The target is an unannotated protein from an Actinomycetales bacterium.

Target sequence: MAKAYEISVWKPHVGKRADFMKNWDEIAKIFKEIGVSDIKILEGVAGKDVGHIVIIQTFKNLTDNGKINDAIGENAKVKAWMKKHAKDDFATMISHDLYADA

Starting minibinder sequence: GPSIETRLRQNGAIVFSRQYAALARSGLDPEAVSDEQTRRAIDALAARLRERLAPVMDVDDPEVRRQIDAYARRLFRAILRHLRREAR

The two are predicted to dock like this:
Amino acid sequence: MAKAYEISVWKPHVGKRADFMKNWDEIAKIFKEIGVSDIKILEGVAGKDVGHIVIIQTFKNLTDNGKINDAIGENAKVKAWMKKHAKDDFATMISHDLYADA
Amino acid sequence: GPSIETRLRQNGAIVFSRQYAALARSGLDPEAVSDEQTRRAIDALAARLRERLAPVMDVDDPEVRRQIDAYARRLFRAILRHLRREAR
Repeated sequence: MAKAYEISVWKPHVGKRADFMKNWDEIAKIFKEIGVSDIKILEGVAGKDVGHIVIIQTFKNLTDNGKINDAIGENAKVKAWMKKHAKDDFATMISHDLYADA
Repeated sequence: GPSIETRLRQNGAIVFSRQYAALARSGLDPEAVSDEQTRRAIDALAARLRERLAPVMDVDDPEVRRQIDAYARRLFRAILRHLRREAR
């Protein structure tokens, strides 16, 4: 079954990179509890995303990606976390893409 | 403000993801999709895209509508292609 990869690219606001990373460290734990297979948090070191943060979430396949995103949207811990962080403004999302193994 | 292309790039993945799961659960036969099923699925994708974009652009603008509809059709074709692959 072709693995699926949900990739988001973020530009941190000046002075807010550490806060953004902390937020993602927290929410990534909850996402993994729900069933996301792996989450990588990368810093762009060269090329078009230099200085950006790239989040790669891996799923067993596209069906699993859909099921887990539904579960994330219904999850009480995620809802509470989002409410707690509703006023956070630490980064701009540049892109949000979905891929599957070719 | 960001272009319609940028906004579609920011929202297409989640719209694809939710519709893909819904169609997989529905028991749709991806090898035998009727014209009615096709139209409904594309309309649902377009409606979701309009819902997500409405706070930030005029989703009733003819060019915006045209681009949303075109993207919804592309998303549906990709959904079918991958449902077929996963059924193998």

Every structure and outcome below is computed from models of the binding interface, and none has been measured.

## Variant 1: R25M

Does R25M strengthen or weaken the complex with the target?

Prediction: It strengthens it. Arg25, in the binder's first helix, forms a salt bridge with target Asp70. Methionine gives that up and rests against target Lys67, while binder Ala24 comes into contact with target Thr63. A flexible, nonpolar side chain may suit the hydrocarbon stem of the lysine better than another positive charge does. R25M is kept, and this variant becomes the incumbent, the best design so far.

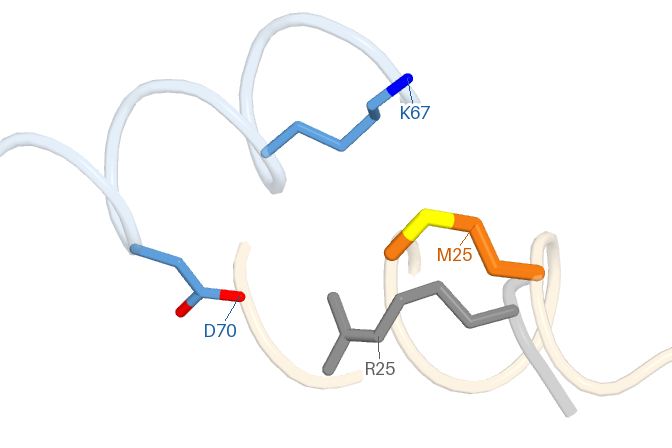
R25M beside target Lys67 and Asp70, with the old side chain in gray, the new one in orange and target residues in blue. The close-ups each come from a single predicted structure, whose polar contacts are dashed; the description keeps to bonds found in a majority of the models.

## Variant 2: E86D

Could E86D give the binder a tighter hold on the target?

Prediction: No, the hold stays similar. Glu86, in the binder's third helix, touches target Met1 and hydrogen bonds to target Thr63. The shorter aspartate keeps only the Met1 contact, and binder Ala21 now meets Thr63. Either the hydrogen bond is worth little or the new packing offsets its loss. Glu86 stays.

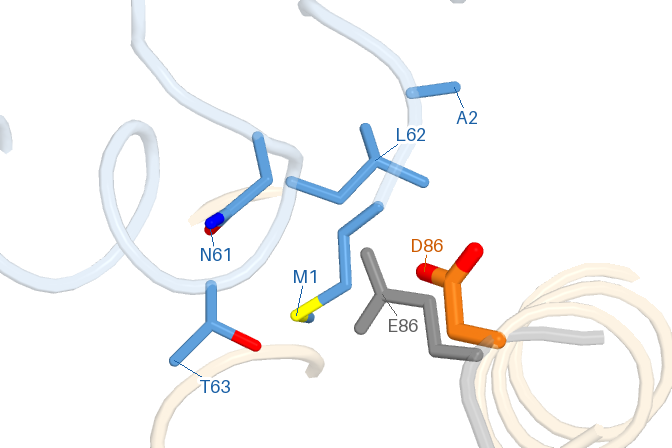
E86D with target Met1, Leu62 and Thr63 among the residues around it.

## Variant 3: A24V

Would the A24V variant bind the target less well than the incumbent?

Prediction: No, about as well. Both alanine and valine at this first-helix position lie against target Thr63, and binder Arg18 loses a hydrogen bond to the backbone of target Asn69. There seems to be room for valine's branched side chain, but no net reward for it, so Ala24 remains.

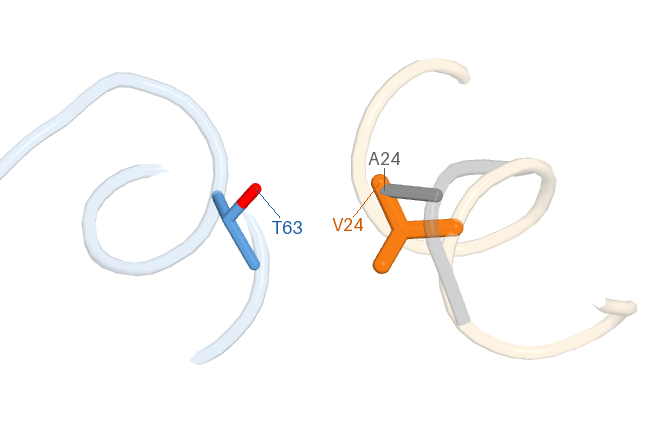
A24V next to target Thr63.

## Variant 4: R18Q

Is the R18Q variant worse at binding the target than the incumbent?

Prediction: No, it is far better. Arg18, in the first helix, forms a salt bridge with target Asp70 and hydrogen bonds to the backbone of target Asn69. Glutamine fits against both residues and hydrogen bonds to Asp70.

Nearby contacts shift too. Binder Gln10 gains packing with target Met93, and binder Ile14 with target His96. Binder Ser17 now leans on target Asn65, giving up hydrogen bonds to that residue and to the backbone of target Gly66. The shorter, neutral amide may let the helix settle more favorably while still offering Asp70 a polar partner. The incumbent now carries R25M+R18Q.

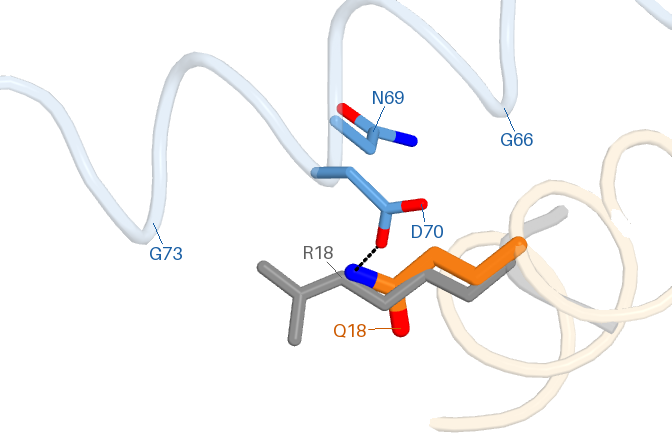
R18Q with target Gly66, Asn69, Asp70 and Gly73.

## Variant 5: S17I

Does S17I strengthen or weaken the complex with the target?

Prediction: It weakens it greatly. Ser17 sits in the middle of the first helix's binding face, touching target Asn65 and hydrogen bonding to target Asn69. With isoleucine, the binder has no reliable placement on the target, so new contacts cannot be described. Losing the hydroxyl and forcing a branched hydrocarbon into a snug polar site could both contribute. Ser17 is retained.

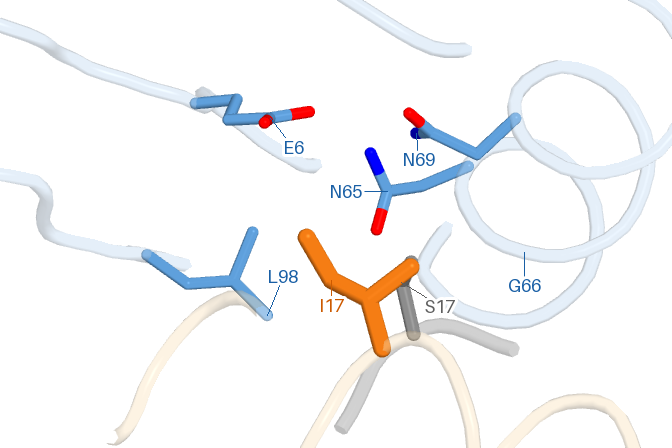
S17I among target Glu6, Asn65, Gly66, Asn69 and Leu98.

## Variant 6: L49F

Could L49F give the binder a tighter hold on the target?

Prediction: Yes, a tighter hold. Position 49 lies in the binder's second helix, where neither leucine nor phenylalanine makes lasting contact with the target. Neighboring Arg48 even loses a salt bridge with target Asp70, so the contacts do not explain the gain. The larger ring might adjust how the binder's own helices pack, though that is conjecture. The incumbent becomes R25M+R18Q+L49F.

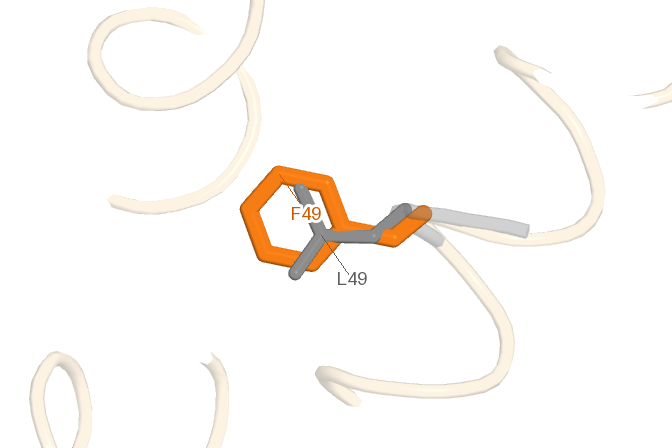
L49F, with no target residue near enough to be drawn.

## Variant 7: F16K

Would the F16K variant bind the target less well than the incumbent?

Prediction: Yes, far less well. Phe16, in the first helix, lays its ring against target Leu98. The lysine variant yields no trustworthy arrangement of the complex. Lysine lacks the ring's broad nonpolar surface, and its charge is probably costly to shield from water beside a leucine. Phe16 stays.

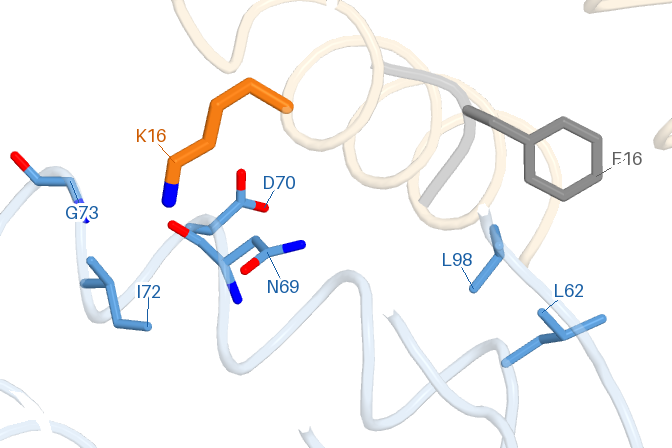
F16K, with the variant overlaid on the earlier design's pose, near target residues including Leu62, Asn69 and Leu98.

## Variant 8: R85K

Is the R85K variant worse at binding the target than the incumbent?

Prediction: No, it is equivalent. Arg85, in the third helix, hydrogen bonds to the backbone of target Asp101. Lysine keeps the positive charge but only grazes target Asp101 and Ala102. This bond near the end of the target chain appears dispensable, perhaps because water can easily replace it. The incumbent keeps Arg85.

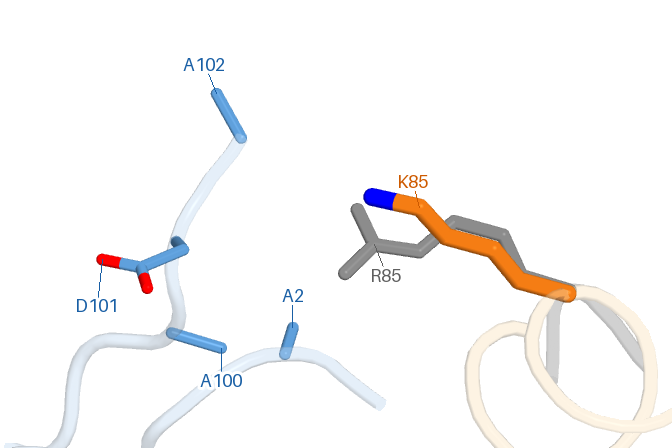
R85K with target Ala2, Ala100, Asp101 and Ala102.

## Variant 9: Q18M

Does Q18M strengthen or weaken the complex with the target?

Prediction: It weakens it greatly. Methionine covers target Asn69 and Asp70 as binder Gln18 does, but it cannot supply the hydrogen bond to Asp70. It probably screens a charged group from water without giving it a partner. Since arginine also falls well short of glutamine, this position seems to need both a hydrogen bond donor and a suitable size or neutral charge. Gln18 remains.

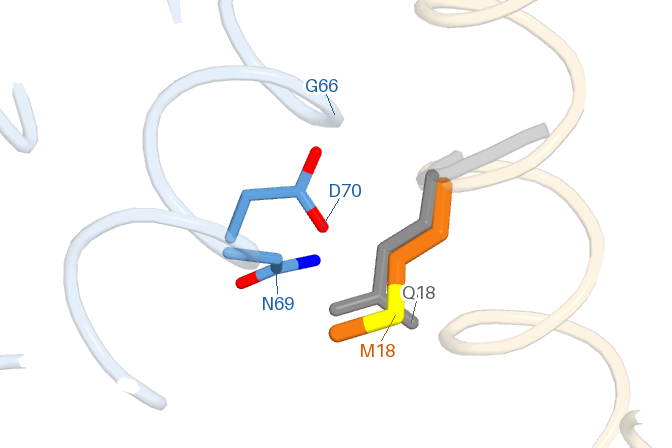
Q18M beside target Gly66, Asn69 and Asp70.

## Variant 10: H82Q

Could H82Q give the binder a tighter hold on the target?

Prediction: No, the hold stays similar. His82, in the third helix, touches target Leu62, and glutamine does the same. Binder Arg48 regains its salt bridge with target Asp70, while binder Arg85 loses its bond to the backbone of target Asp101. The Leu62 contact apparently does not require a ring. With nothing gained overall, His82 stays.

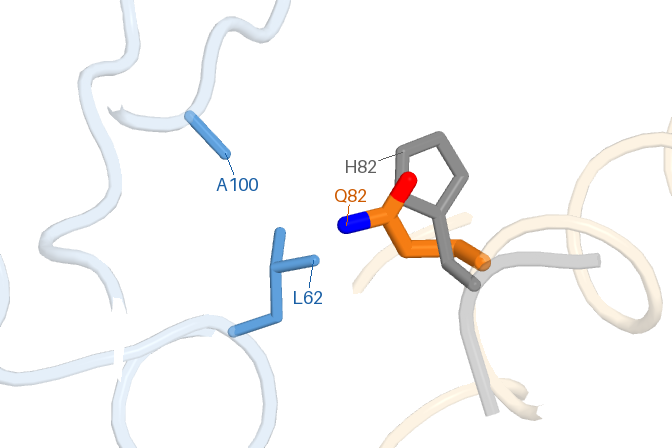
H82Q with target Leu62 and Ala100.

## Variant 11: A24L

Would the A24L variant bind the target less well than the incumbent?

Prediction: Yes, much less well. Leucine meets target Thr63, just as binder Ala24 does. Binder Gln10 gains a backbone hydrogen bond to target His96 and binder Arg48 pairs with target Asp70, while binder Arg85 lets go of target Asp101. These exchanges do not clearly account for so large a drop. Given that valine is tolerated in an earlier incumbent, leucine may simply reach too far and disturb the seating of the helix. Ala24 is kept.

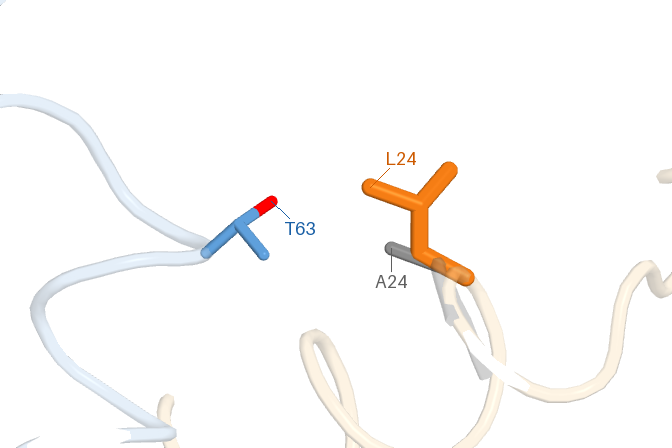
A24L next to target Thr63.

## Variant 12: M57E

Is the M57E variant worse at binding the target than the incumbent?

Prediction: No, it is equivalent. Met57 lies in a binder loop, and neither it nor glutamate makes sustained contact with the target. The added negative charge is presumably too far from the interface to matter. The mutation is not carried forward.

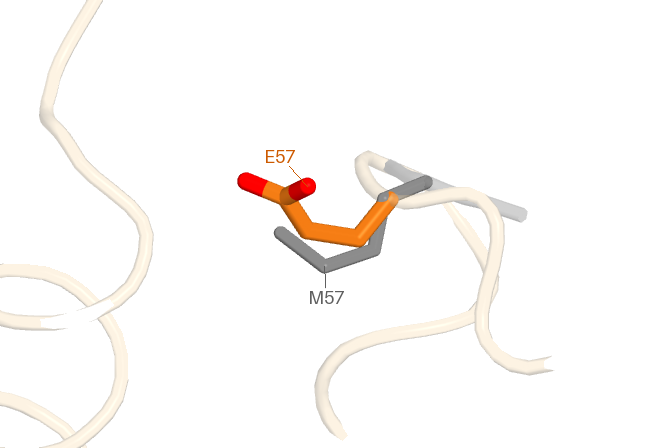
M57E, with no target residue within drawing range.

## Variant 13: R48M

Does R48M strengthen or weaken the complex with the target?

Prediction: It weakens it greatly. Arg48, in the second helix, only brushes target Asp70, and methionine has no consistent target contact. Elsewhere, binder Gln10 loses its hydrogen bond to the backbone of target Met93, and binder Gln18 its packing with target Asn69. Binder Ser17 trades packing for hydrogen bonding at target Asn65, and binder Glu86 bonds to the backbone of target Leu62.

So light a direct contact hardly explains the loss. Arginine may attract Asp70 from a distance or help position the first helix. Arg48 stays.

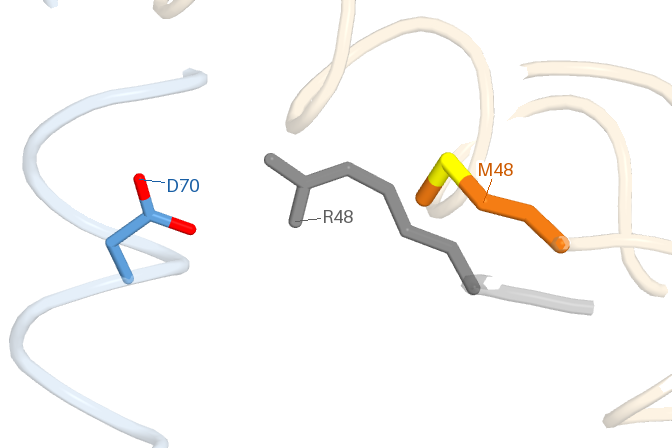
R48M near target Asp70.

## Variant 14: F16Y

Could F16Y give the binder a tighter hold on the target?

Prediction: No, a looser hold. Tyrosine preserves the contact that binder Phe16 makes with target Leu98, and differs only by a hydroxyl. That group may be cramped or short of a polar partner. Together with the larger setback from lysine, this suggests a site that prefers a wholly nonpolar side chain. Phe16 remains.

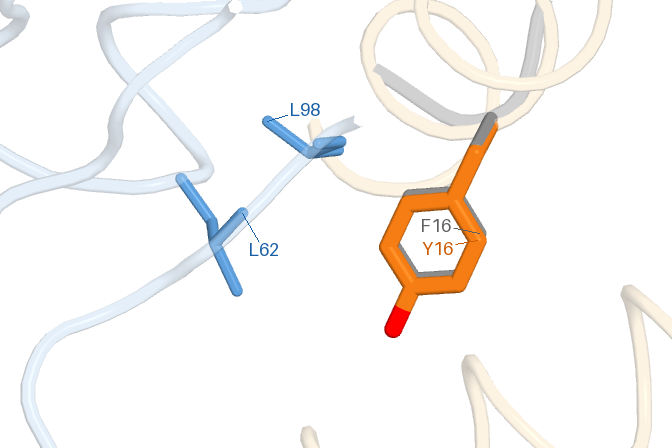
F16Y beside target Leu62 and Leu98.

## Variant 15: Y20L

Would the Y20L variant bind the target less well than the incumbent?

Prediction: Yes, far less well. Tyr20, in the first helix, spans target Leu62 and Thr63, whereas leucine reaches only Leu62. Binder Ala13 also parts from target His96, binder Phe16 parts from target Leu98, and binder Ser17 switches its hydrogen bond from target Asn69 to Asn65. New contacts from binder Gln10 to target His96 and from binder Ile14 to target Glu6 do not compensate. The broad ring probably helps hold the whole helix in place, and Tyr20 is retained.

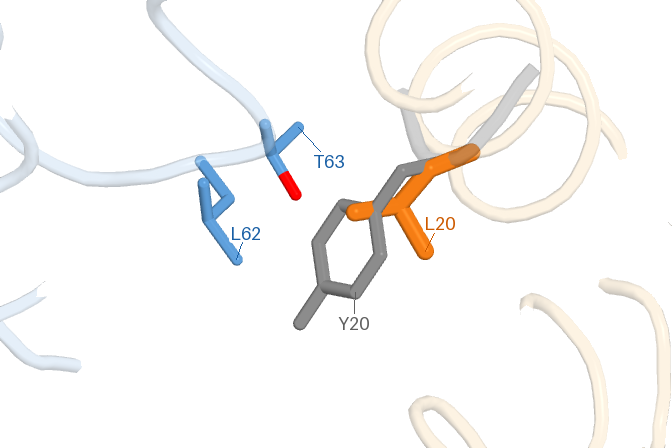
Y20L with target Leu62 and Thr63.

## Variant 16: I14V

Is the I14V variant worse at binding the target than the incumbent?

Prediction: No, it is equivalent. Ile14, in the first helix, rests on target His96, while the slightly smaller valine touches target Asn69 instead. Either branched, nonpolar side chain seems able to find a comparable contact here. The incumbent keeps Ile14.

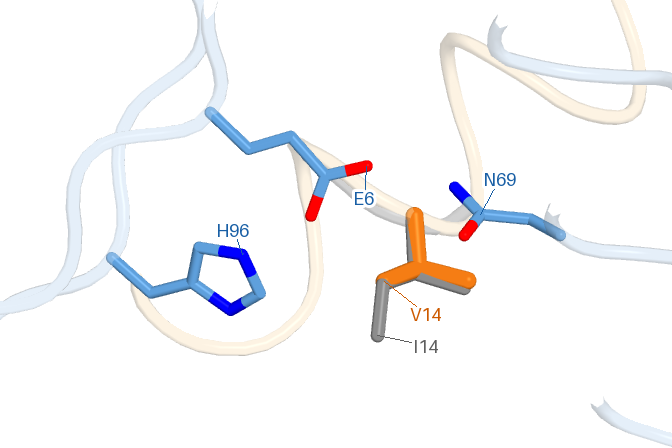
I14V among target Glu6, Asn69 and His96.

## Variant 17: Y20R

Does Y20R strengthen or weaken the complex with the target?

Prediction: It weakens it greatly. With arginine replacing the binder ring that covers target Leu62 and Thr63, no dependable binding pose emerges. A flexible, charged side chain is probably a poor match for this partly nonpolar surface. Because leucine also fares badly, tyrosine's shape, and possibly its hydroxyl, seems to matter beyond hydrophobicity alone. Tyr20 stays.

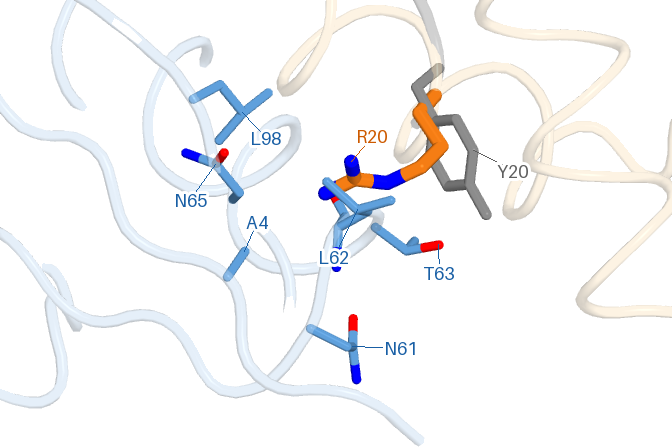
Y20R, with the variant overlaid on the earlier design's pose, near target residues including Leu62, Thr63, Asn65 and Leu98.

## What the target wants

The best design is R25M+R18Q+L49F. It is predicted to bind far better than the starting minibinder, and its interface is modelled with confidence.

Final sequence: GPSIETRLRQNGAIVFSQQYAALAMSGLDPEAVSDEQTRRAIDALAARFRERLAPVMDVDDPEVRRQIDAYARRLFRAILRHLRREAR

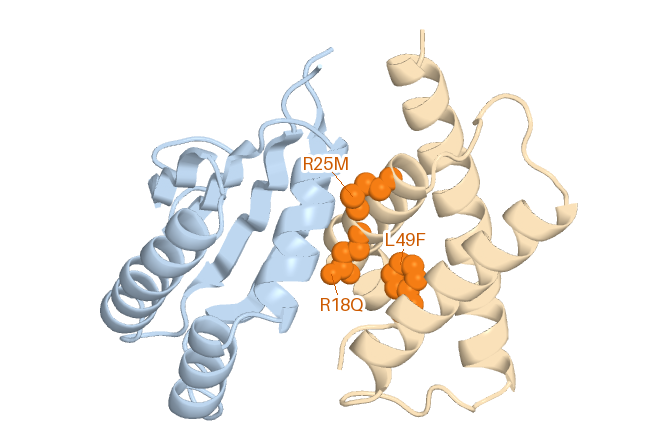
The whole final complex, with the target in pale blue, the binder in pale orange and the side chains that differ from the start as orange spheres.

The predictions favor a binder whose first helix carries most of the interface. It needs a nonpolar ring at position 16 against target Leu98, and tyrosine at 20 across target Leu62 and Thr63. On the polar side, the models prefer a small serine at 17 bonding to target Asn69, and a neutral glutamine at 18 bonding to target Asp70. Position 24 should stay small, and methionine suits 25 beside target Lys67. Binder Gln10 and Ala13, which are not varied, extend the interface to target Met93 and the stretch from His96 to Leu98.

In the second helix, the predictions favor Arg48 and Phe49 for reasons the contacts leave unclear. Binder positions 14, 57, 82, 85 and 86 tolerate the substitutions tried. The changes to avoid, by these computations, are a charge at 16 or 20, a hydroxyl on the ring at 16, leucine at 20 or 24, and a nonpolar replacement for Ser17, Gln18 or Arg48.